Q: The target is an archaeal dinitrogenase iron-molybdenum cofactor biosynthesis protein, possibly a single domain of it: MKKIAFPVNDQKGIDGTISGHFGAAKYFFLVDVDEQSRDVKDQSFIDNPPHSLGGCMMPVRLLAENGANMLVVGGIGMRPLMGFRQAGITVMHNSNPDVTIGALVKDLDKLPIIDQSTCGGH

The starting binder is a nanobody: EVQLVESGGGVVQPGGSLRLSCAASGSTSRLQTSAWYRQAPGKQRELVALIHGERLTFSADSVKGRFTISRVNAKDTVYLQMNSLRPEDTALYYCYMSFLRGGLRFKYWGQGTLVTVSS

Predicted structure:
């Protein structure tokens, strides 16, 4: 069982698309996926409360507290990326803003992992 | 519909303390996130403190060590304990809550309670 997080600006669920900016998203959509069958076993939303300054690590803490294993983003800065890695959350890249979350779940193994061995972009 | 009722604002001298409270009424829902924001004249609204679920908390650097957010057990009530108040803490303080109902998130704001810190 894996719990996958998607940044979203609406609550359309699997029919929605991810937000282009993970930190400014209004919600995180969490999907529980069976690792072998890729069946969706559960889904829920987490509020991403508005923050204007200095809050870039709050989403890392929120997703870790809610048991997220993976995060799919259109883009992410180095500081939150490092935070997710330290929390054991795998960050994957989606380059197509029009793809639905349902389609992303079905093709999860095709998404590249954003992986850095060192802290490069300080 | 859910309504947030804030209380505890007022006028206090520098170094004093206030305790803000916010209670939700009107609906049975699962409270997920509570927060306090503030807005001083001529400034943008800023997050002051947040509690997610029962125990995950966050505070702005400007108030760390002075302000403490808490939630009373499974109640829909949140508090902000403000100690060592400074004139720069003068602002309208807003309660924010988000609830889970039927799998969806609903976000609510209070009307604000004024805190004035002056000699």
């Amino acid at each position: 069982m894996k719990k996958i997080a998607f940044p979203v600006n609406d609550q359309k669920g699997i029919d929605g698309t991810i937000s282009g900016h993970f930190g400014a998203a209004k919600y995180f959509f969490l999907v529980d996926v069976d690792e072998q069958s890729r069946d969706v076993k559960d889904q829920s939303f987490i509020d991403n409360p508005p923050h204007s300054l200095g809050g870039c690590m709050m989403p890392v803490r929120l997703l870790a507290e809610n048991g997220a294993n993976m995060l799919v983003v259109g883009g992410i800065g180095m500081r939150p990326l490092m935070g997710f890695r330290q929390a054991g959350i795998t960050v994957m890249h989606n380059s197509n803003p029009d793809v639905t979350i349902g389609a992303l779940v079905k093709d999860l193994d095709k998404l590249p992992i954003i992986d850095q061995s060192t802290c490069g972009g300080h | 519909e859910v309504q947030l009722v804030e209380s505890g604002g007022g006028v206090v001298q520098p170094g004093g303390s206030l305790r803000l409270s916010c209670a939700a009424s009107g609906s049975t829902s699962r409270l997920q996130t509570s927060a306090w924001y503030r807005q001083a004249p001529g400034k943008q609204r800023e997050l002051v403190a947040l509690i997610h679920g029962e125990r995950l908390t966050f505070s702005a650097d400007s108030v760390k060590g002075r302000f403490t957010i808490s939630r009373v057990n499974a109640k829909d009530t949140v508090y902000l304990q403000m100690n060592s108040l400074r004139p720069e803490d003068t602002a309208l303080y807003y309660c924010y809550m988000s609830f889970l109902r039927g799998g969806l998130r609903f976000k609510y704001w209070g009307q604000g309670t004024l805190v004035t810190v002056s000699s």

Where do they meet?

A: The target site spans strand residues Tyr27 and Gln43 to Asp47, loop residues Gln11 and Pro49 to His51, and helical residues Met58, Arg61, Leu62, Glu65 and Asn66. The binder's CDR2 faces mainly the helix, while CDR1 and CDR3 meet the strands and loops. Numbering runs sequentially along each chain, without an antibody scheme. All structures and binding effects here are computed, with no experimental measurements behind them. Each mutation is in the binder, and each variant is compared with the baseline, the best design so far.

Q: What does Leu50Asn/Gly103Arg do?

A: Predicted binding is sharply reduced, and the binder cannot be placed reliably. In the baseline, its CDR2 Leu50 rests against target Pro49, and CDR3 Gly103 grazes target Phe45. A polar amide may suit the proline ring poorly, or arginine may crowd the strand.

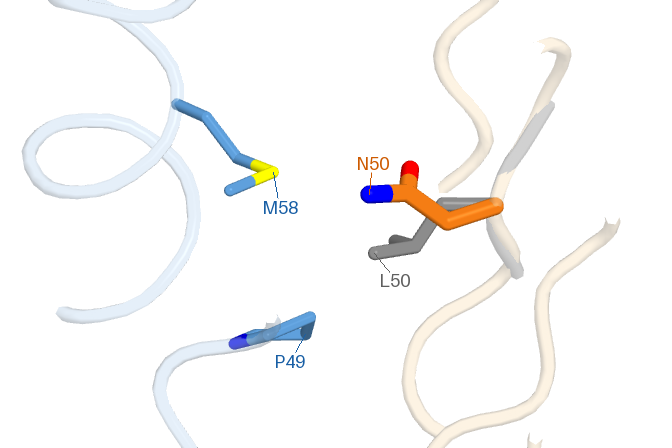
Leu50Asn is overlaid on the baseline pose near target Pro49 and Met58, with the old side chain gray, the new orange and target residues blue. In every panel, a dashed line is a polar contact in that particular model; some don't hold up in repeat predictions, and the text doesn't count them.

Q: And Glu54Pro/Lys107Met?

A: Predicted affinity rises, making this the baseline. In CDR3, Met107 gives up lysine's salt bridge to target Asp47 and hydrogen bond to the target Lys26 backbone, and lies against target Tyr27 and Asp47. In CDR2, Pro54 brushes target Glu65, whereas glutamate had no stable contact. Binder Thr33 gains a hydrogen bond to Asp47. Nonpolar packing and removing an acid near Glu65 may both help.

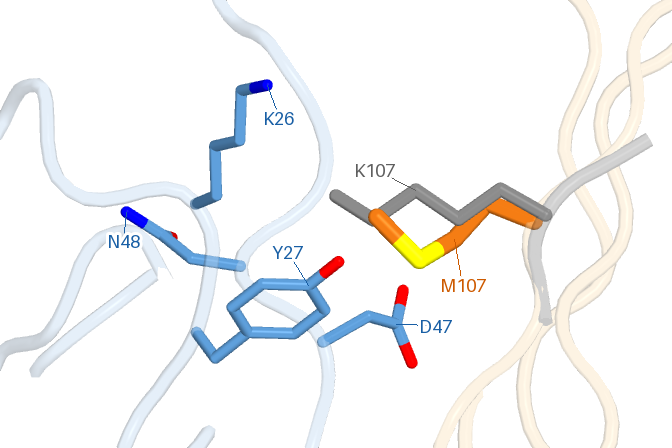
Lys107Met is shown with target Lys26, Tyr27, Asp47 and Asn48.

Q: How does Tyr96Phe/Gly103Met fare?

A: Computed binding goes down steeply, with no dependable pose. The baseline's CDR3 Tyr96 hydrogen-bonds to target Asp47 and lies against target Pro49 and Pro50. Phenylalanine lacks the hydroxyl for that bond, though added bulk at binder position 103 could also be responsible.

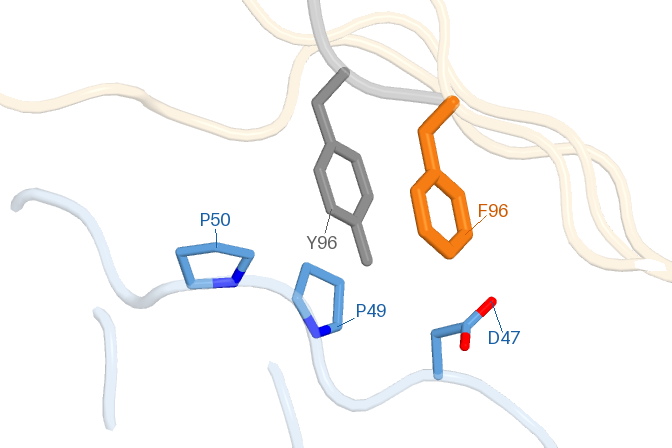
Tyr96Phe appears beside target Asp47, Pro49 and Pro50.

Q: What about Thr33Tyr/Leu104Ile?

A: This variant is far less likely to bind, by the model, and its placement is uncertain. CDR1 Thr33 normally hydrogen-bonds to target Asp47, and CDR3 Leu104 leans on target Gln11. Tyrosine may be too long for threonine's role, and isoleucine's branching may disturb the loop.

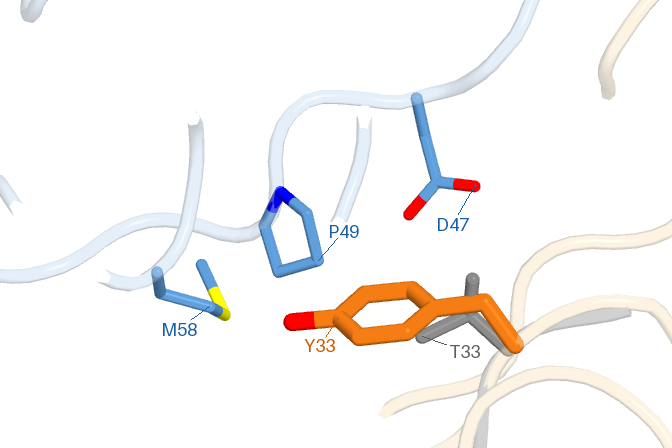
Thr33Tyr is overlaid on the baseline pose near target Asp47, Pro49 and Met58.

Q: What happens with Gln32Ile/Tyr96Gln?

A: Predicted affinity falls a long way, leaving no trustworthy pose. The baseline's CDR1 Gln32 only skims target Ile46, Asp47 and Asn66. Glutamine at binder position 96 can form hydrogen bonds, but lacks tyrosine's ring to cover the target prolines, which may matter more.

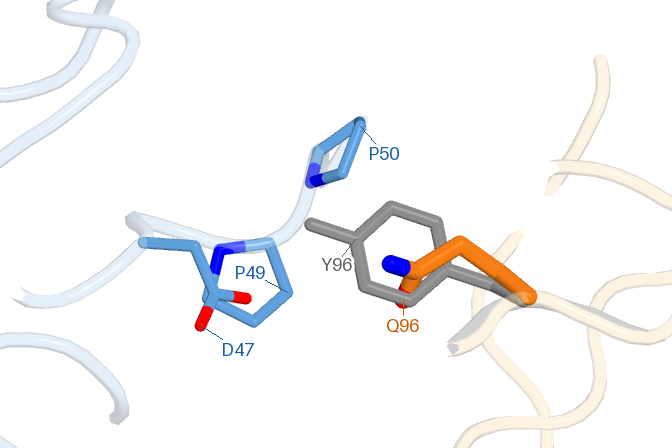
Tyr96Gln is overlaid on the baseline pose beside target Asp47, Pro49 and Pro50.

Q: And Thr33Ile/Met107Lys?

A: Predicted binding is reduced. Binder Ile33 touches target Asp47 and Pro49 but loses threonine's hydrogen bond, and the restored Lys107 finds no lasting partner. The pose shifts: binder Gln32 gains bonds to the target backbone, while framework Tyr37 leaves target Pro50 and CDR2 His52 loses its bond to target Asn66. Either mutation could drive this.

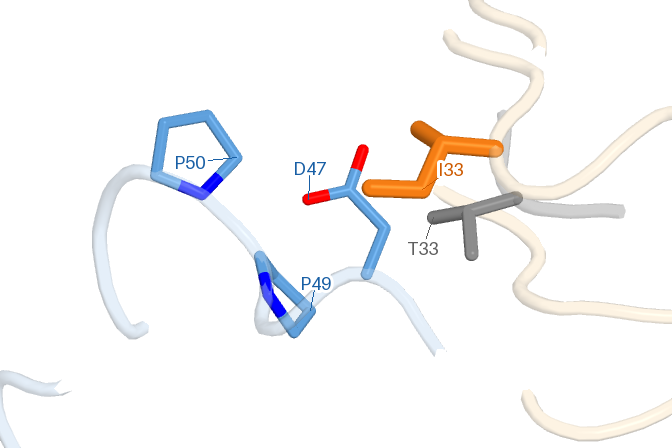
Thr33Ile is shown with target Asp47, Pro49 and Pro50.

Q: What comes of Leu50Gln/Tyr96Phe?

A: Computed binding drops heavily, and no reliable arrangement emerges. Binder Leu50 contacts target Pro49 and Met58 in the baseline, a nonpolar patch that probably suits glutamine poorly. The binder also loses the Tyr96 hydroxyl that bonds to target Asp47.

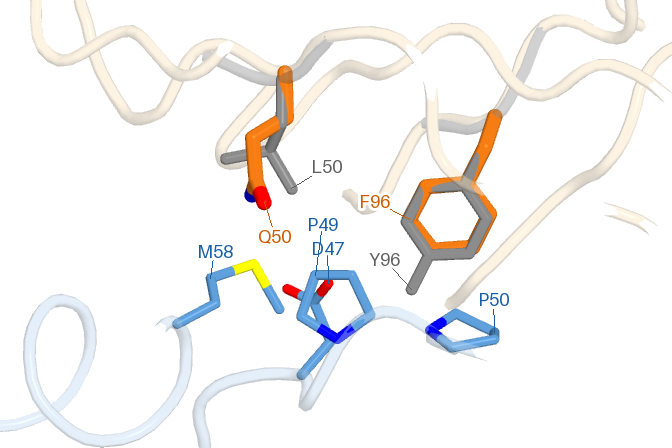
Leu50Gln/Tyr96Phe is overlaid on the baseline pose near target Asp47, Pro49, Pro50 and Met58.

Q: How about Pro54His/Phe58Trp?

A: By the model, it is much less likely to bind. Binder His54 loses proline's light touch on target Glu65. CDR2 Trp58 lies against target Met58 and Arg61, where phenylalanine only grazed Arg61. These contacts do not explain so large a loss.

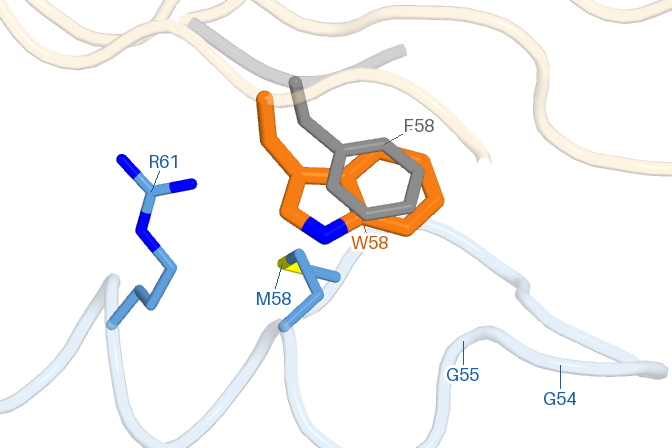
Phe58Trp is shown with target Gly54, Gly55, Met58 and Arg61.

Q: What does Gly103Leu/Met107Val give?

A: Predicted affinity falls. Binder Leu103 reaches target Gln43, but Val107 loses methionine's hold on target Tyr27 and Asp47. Valine is nonpolar too, so it may simply be too short.

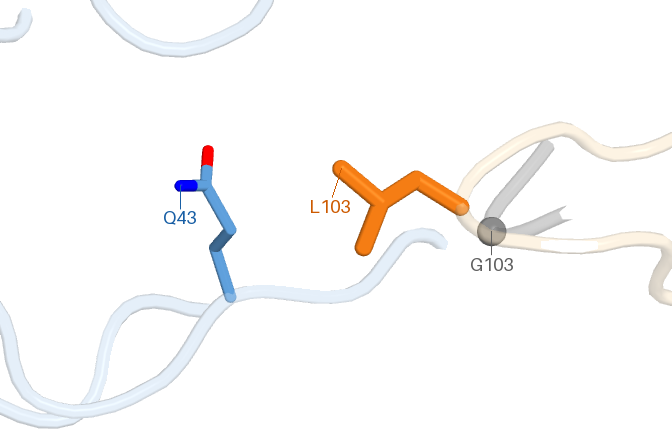
Gly103Leu appears beside target Gln43.

Q: And Gln32Phe/Leu104Ile?

A: Predicted binding is greatly reduced, without a credible pose. Phenylalanine would put a bulky ring near target Asp47 and Asn66, where binder Gln32 makes only light contact. Isoleucine again replaces the leucine against target Gln11, so it is a suspect, though never tested alone.

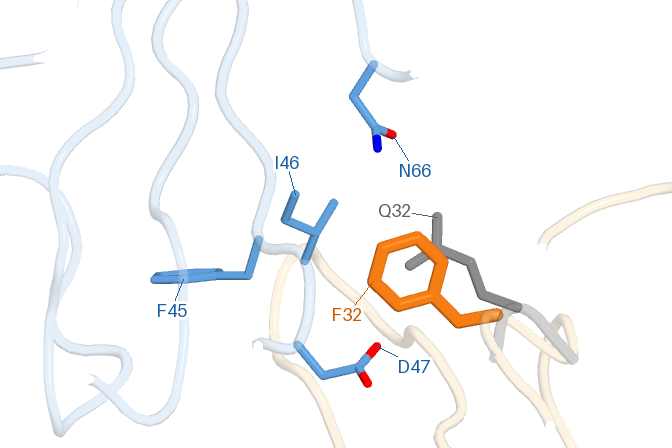
Gln32Phe is overlaid on the baseline pose near target Phe45, Ile46, Asp47 and Asn66.

Q: How does Ser98Arg/Gly103Phe turn out?

A: Computed binding goes far down, and the binder's position is unresolved. Its CDR3 Ser98 sits against target Asp47 and hydrogen-bonds to it. Arginine complements that charge but may not fit, and phenylalanine could crowd the target strand near Phe45.

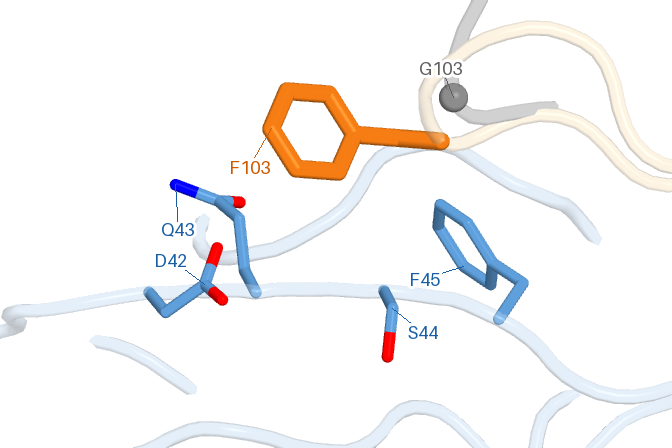
Gly103Phe is overlaid on the baseline pose near target Asp42, Gln43, Ser44 and Phe45.

Q: What about Arg55Asn/Leu104His?

A: A large fall in predicted affinity follows, with no convincing pose. The baseline's CDR2 Arg55 brushes target Glu65, so asparagine may sacrifice a useful charge attraction. Histidine might also replace leucine poorly against target Gln11.

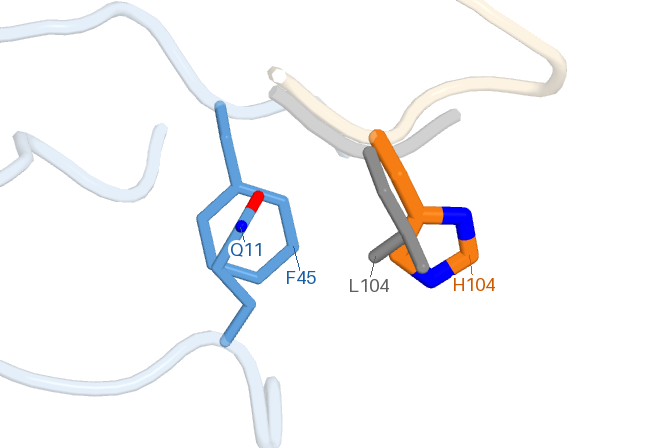
Leu104His is overlaid on the baseline pose beside target Gln11 and Phe45.

Q: What happens with Leu104Tyr/Arg105Val?

A: Predicted binding is improved, and this becomes the baseline. Binder Tyr104 keeps the contact with target Gln11 and adds target Phe45. Neighboring Val105 retains the backbone bond to Gln11 and packing against target Phe45 and Ile46, and now touches target Asp47. It loses arginine's contact with target Tyr27 and bond to the Phe45 backbone, while binder Gln32 gains bonds to the Phe45 and Asp47 backbone. An aromatic ring beside a compact hydrophobe plausibly fits this partly nonpolar surface better.

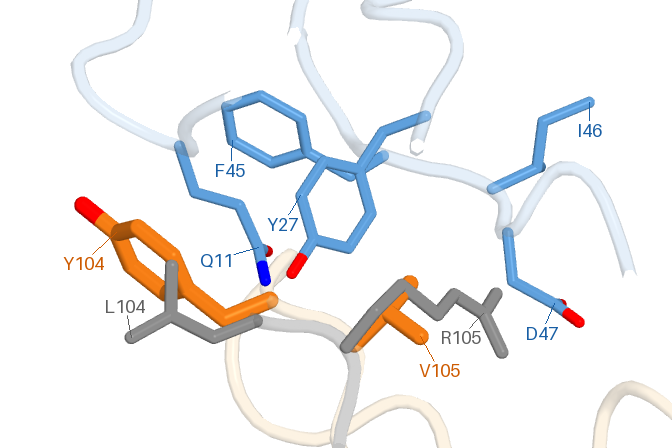
Leu104Tyr/Arg105Val is shown with target Gln11, Tyr27, Phe45, Ile46 and Asp47.

Q: And Thr57Ile/Leu100Gly?

A: Computed binding goes up, so both mutations join the baseline. CDR2 Ile57 keeps threonine's backbone bond to target Arg61, and CDR3 Gly100 gives up a faint contact with target Phe45. Elsewhere in the binder, Val105 gains target Tyr27, Gln32 loses its bond to target Asp47, and His52 leaves target Ile46. The contacts offer no clear explanation, though glycine might let CDR3 settle differently.

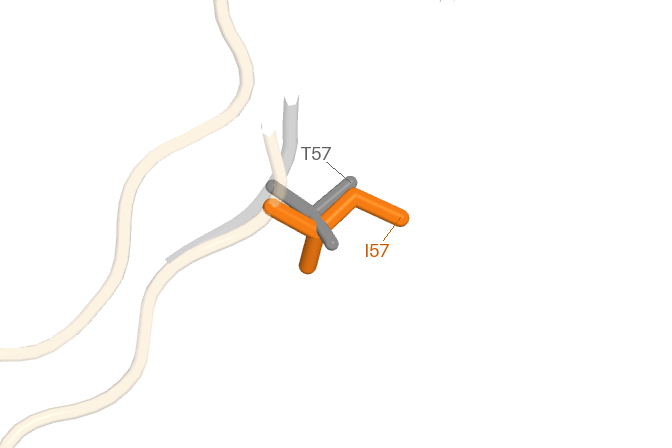
Thr57Ile is shown, with no target residue close enough to be drawn.

Q: How does Gly53Leu/Tyr96Gln fare?

A: Predicted affinity falls sharply. CDR2 Leu53 loses glycine's slight contact with target Glu65, and Gln96 keeps none of tyrosine's contacts with target Asp47, Pro49 and Pro50. The pose shifts, breaking hydrogen bonds from binder Tyr37, His52 and Arg55 to target Pro50, Asn66 and Glu65, respectively. This suggests Tyr96 is an anchor, though leucine may also distort CDR2.

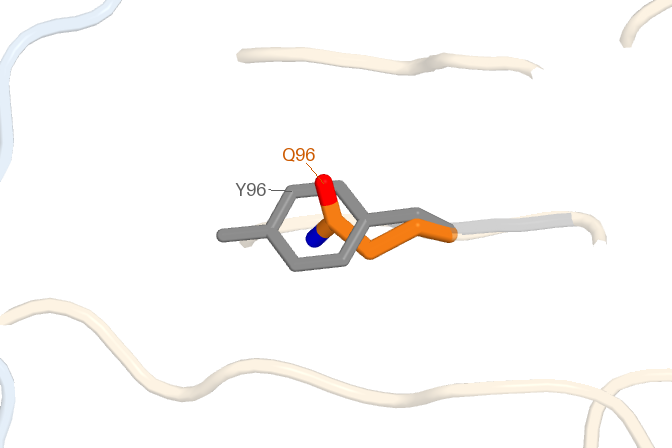
Tyr96Gln is shown with the old binder overlaid on the new pose and no target residue close enough to be drawn.

Q: What about Phe58Leu/Gly103Ser?

A: Predicted binding is essentially unchanged, and the baseline stays. Binder Leu58 contacts target Met58 as phenylalanine does. Ser103 preserves glycine's backbone-to-backbone bond with target Phe45 and adds a bond to the target Gln43 backbone, while binder Ile57 loses its bond to target Arg61. The gain and loss may cancel.

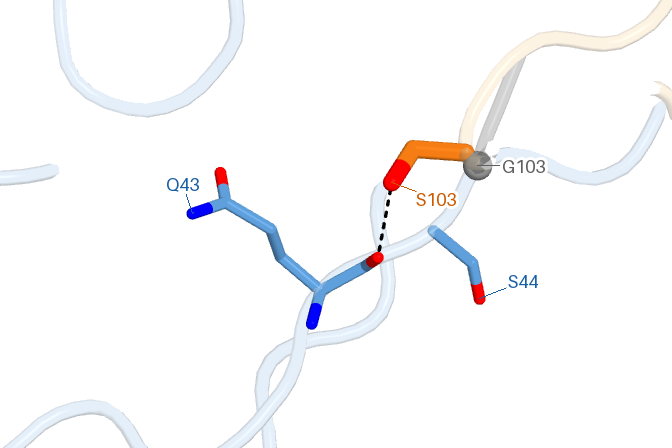
Gly103Ser appears beside target Gln43 and Ser44.

Q: Which design is best overall?

A: The one carrying Glu54Pro/Thr57Ile/Leu100Gly/Leu104Tyr/Arg105Val/Lys107Met. It is far more likely to bind than the start, by the model, and its interface is confidently predicted. Its sequence is: EVQLVESGGGVVQPGGSLRLSCAASGSTSRLQTSAWYRQAPGKQRELVALIHGPRLIFSADSVKGRFTISRVNAKDTVYLQMNSLRPEDTALYYCYMSFGRGGYVFMYWGQGTLVTVSS

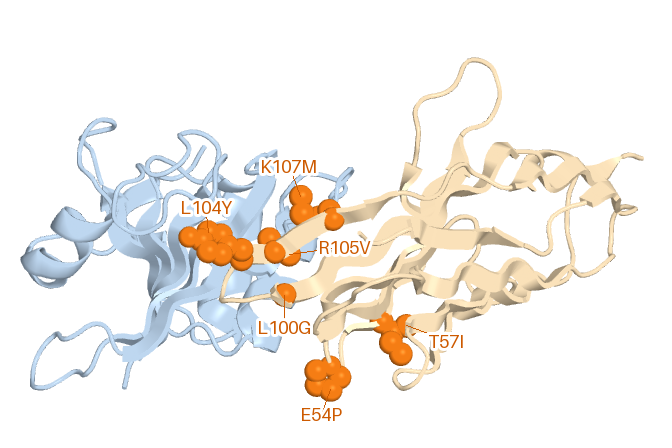
The whole final complex shows the target in pale blue, the binder in pale orange and side chains that differ from the start as orange spheres.

Q: What does this target want from a binder?

A: The predictions favor neutral hydroxyls around target Asp47, supplied by binder Thr33, Tyr96 and Ser98. Target Pro49 and Pro50 suit rings and nonpolar side chains, here binder Tyr37, Leu50, Tyr96 and Trp109. Around target Gln11, Tyr27 and Phe45, the favored binder set is aromatic Tyr104, compact Val105 and long, uncharged Met107, with glycine or serine at 103 bonding through its backbone.

Along the target helix, binder His52 bonds to Asn66, Arg55 forms a salt bridge with Glu65, Leu56 covers Arg61, Leu62 and Glu65, and phenylalanine or leucine at 58 meets Met58.

The predictions argue against replacing binder Tyr96, Thr33 or Ser98, putting polar amides at 50, adding bulk at 103, or using isoleucine or histidine at 104. Because the mutations all come in pairs, each single-position preference remains an inference.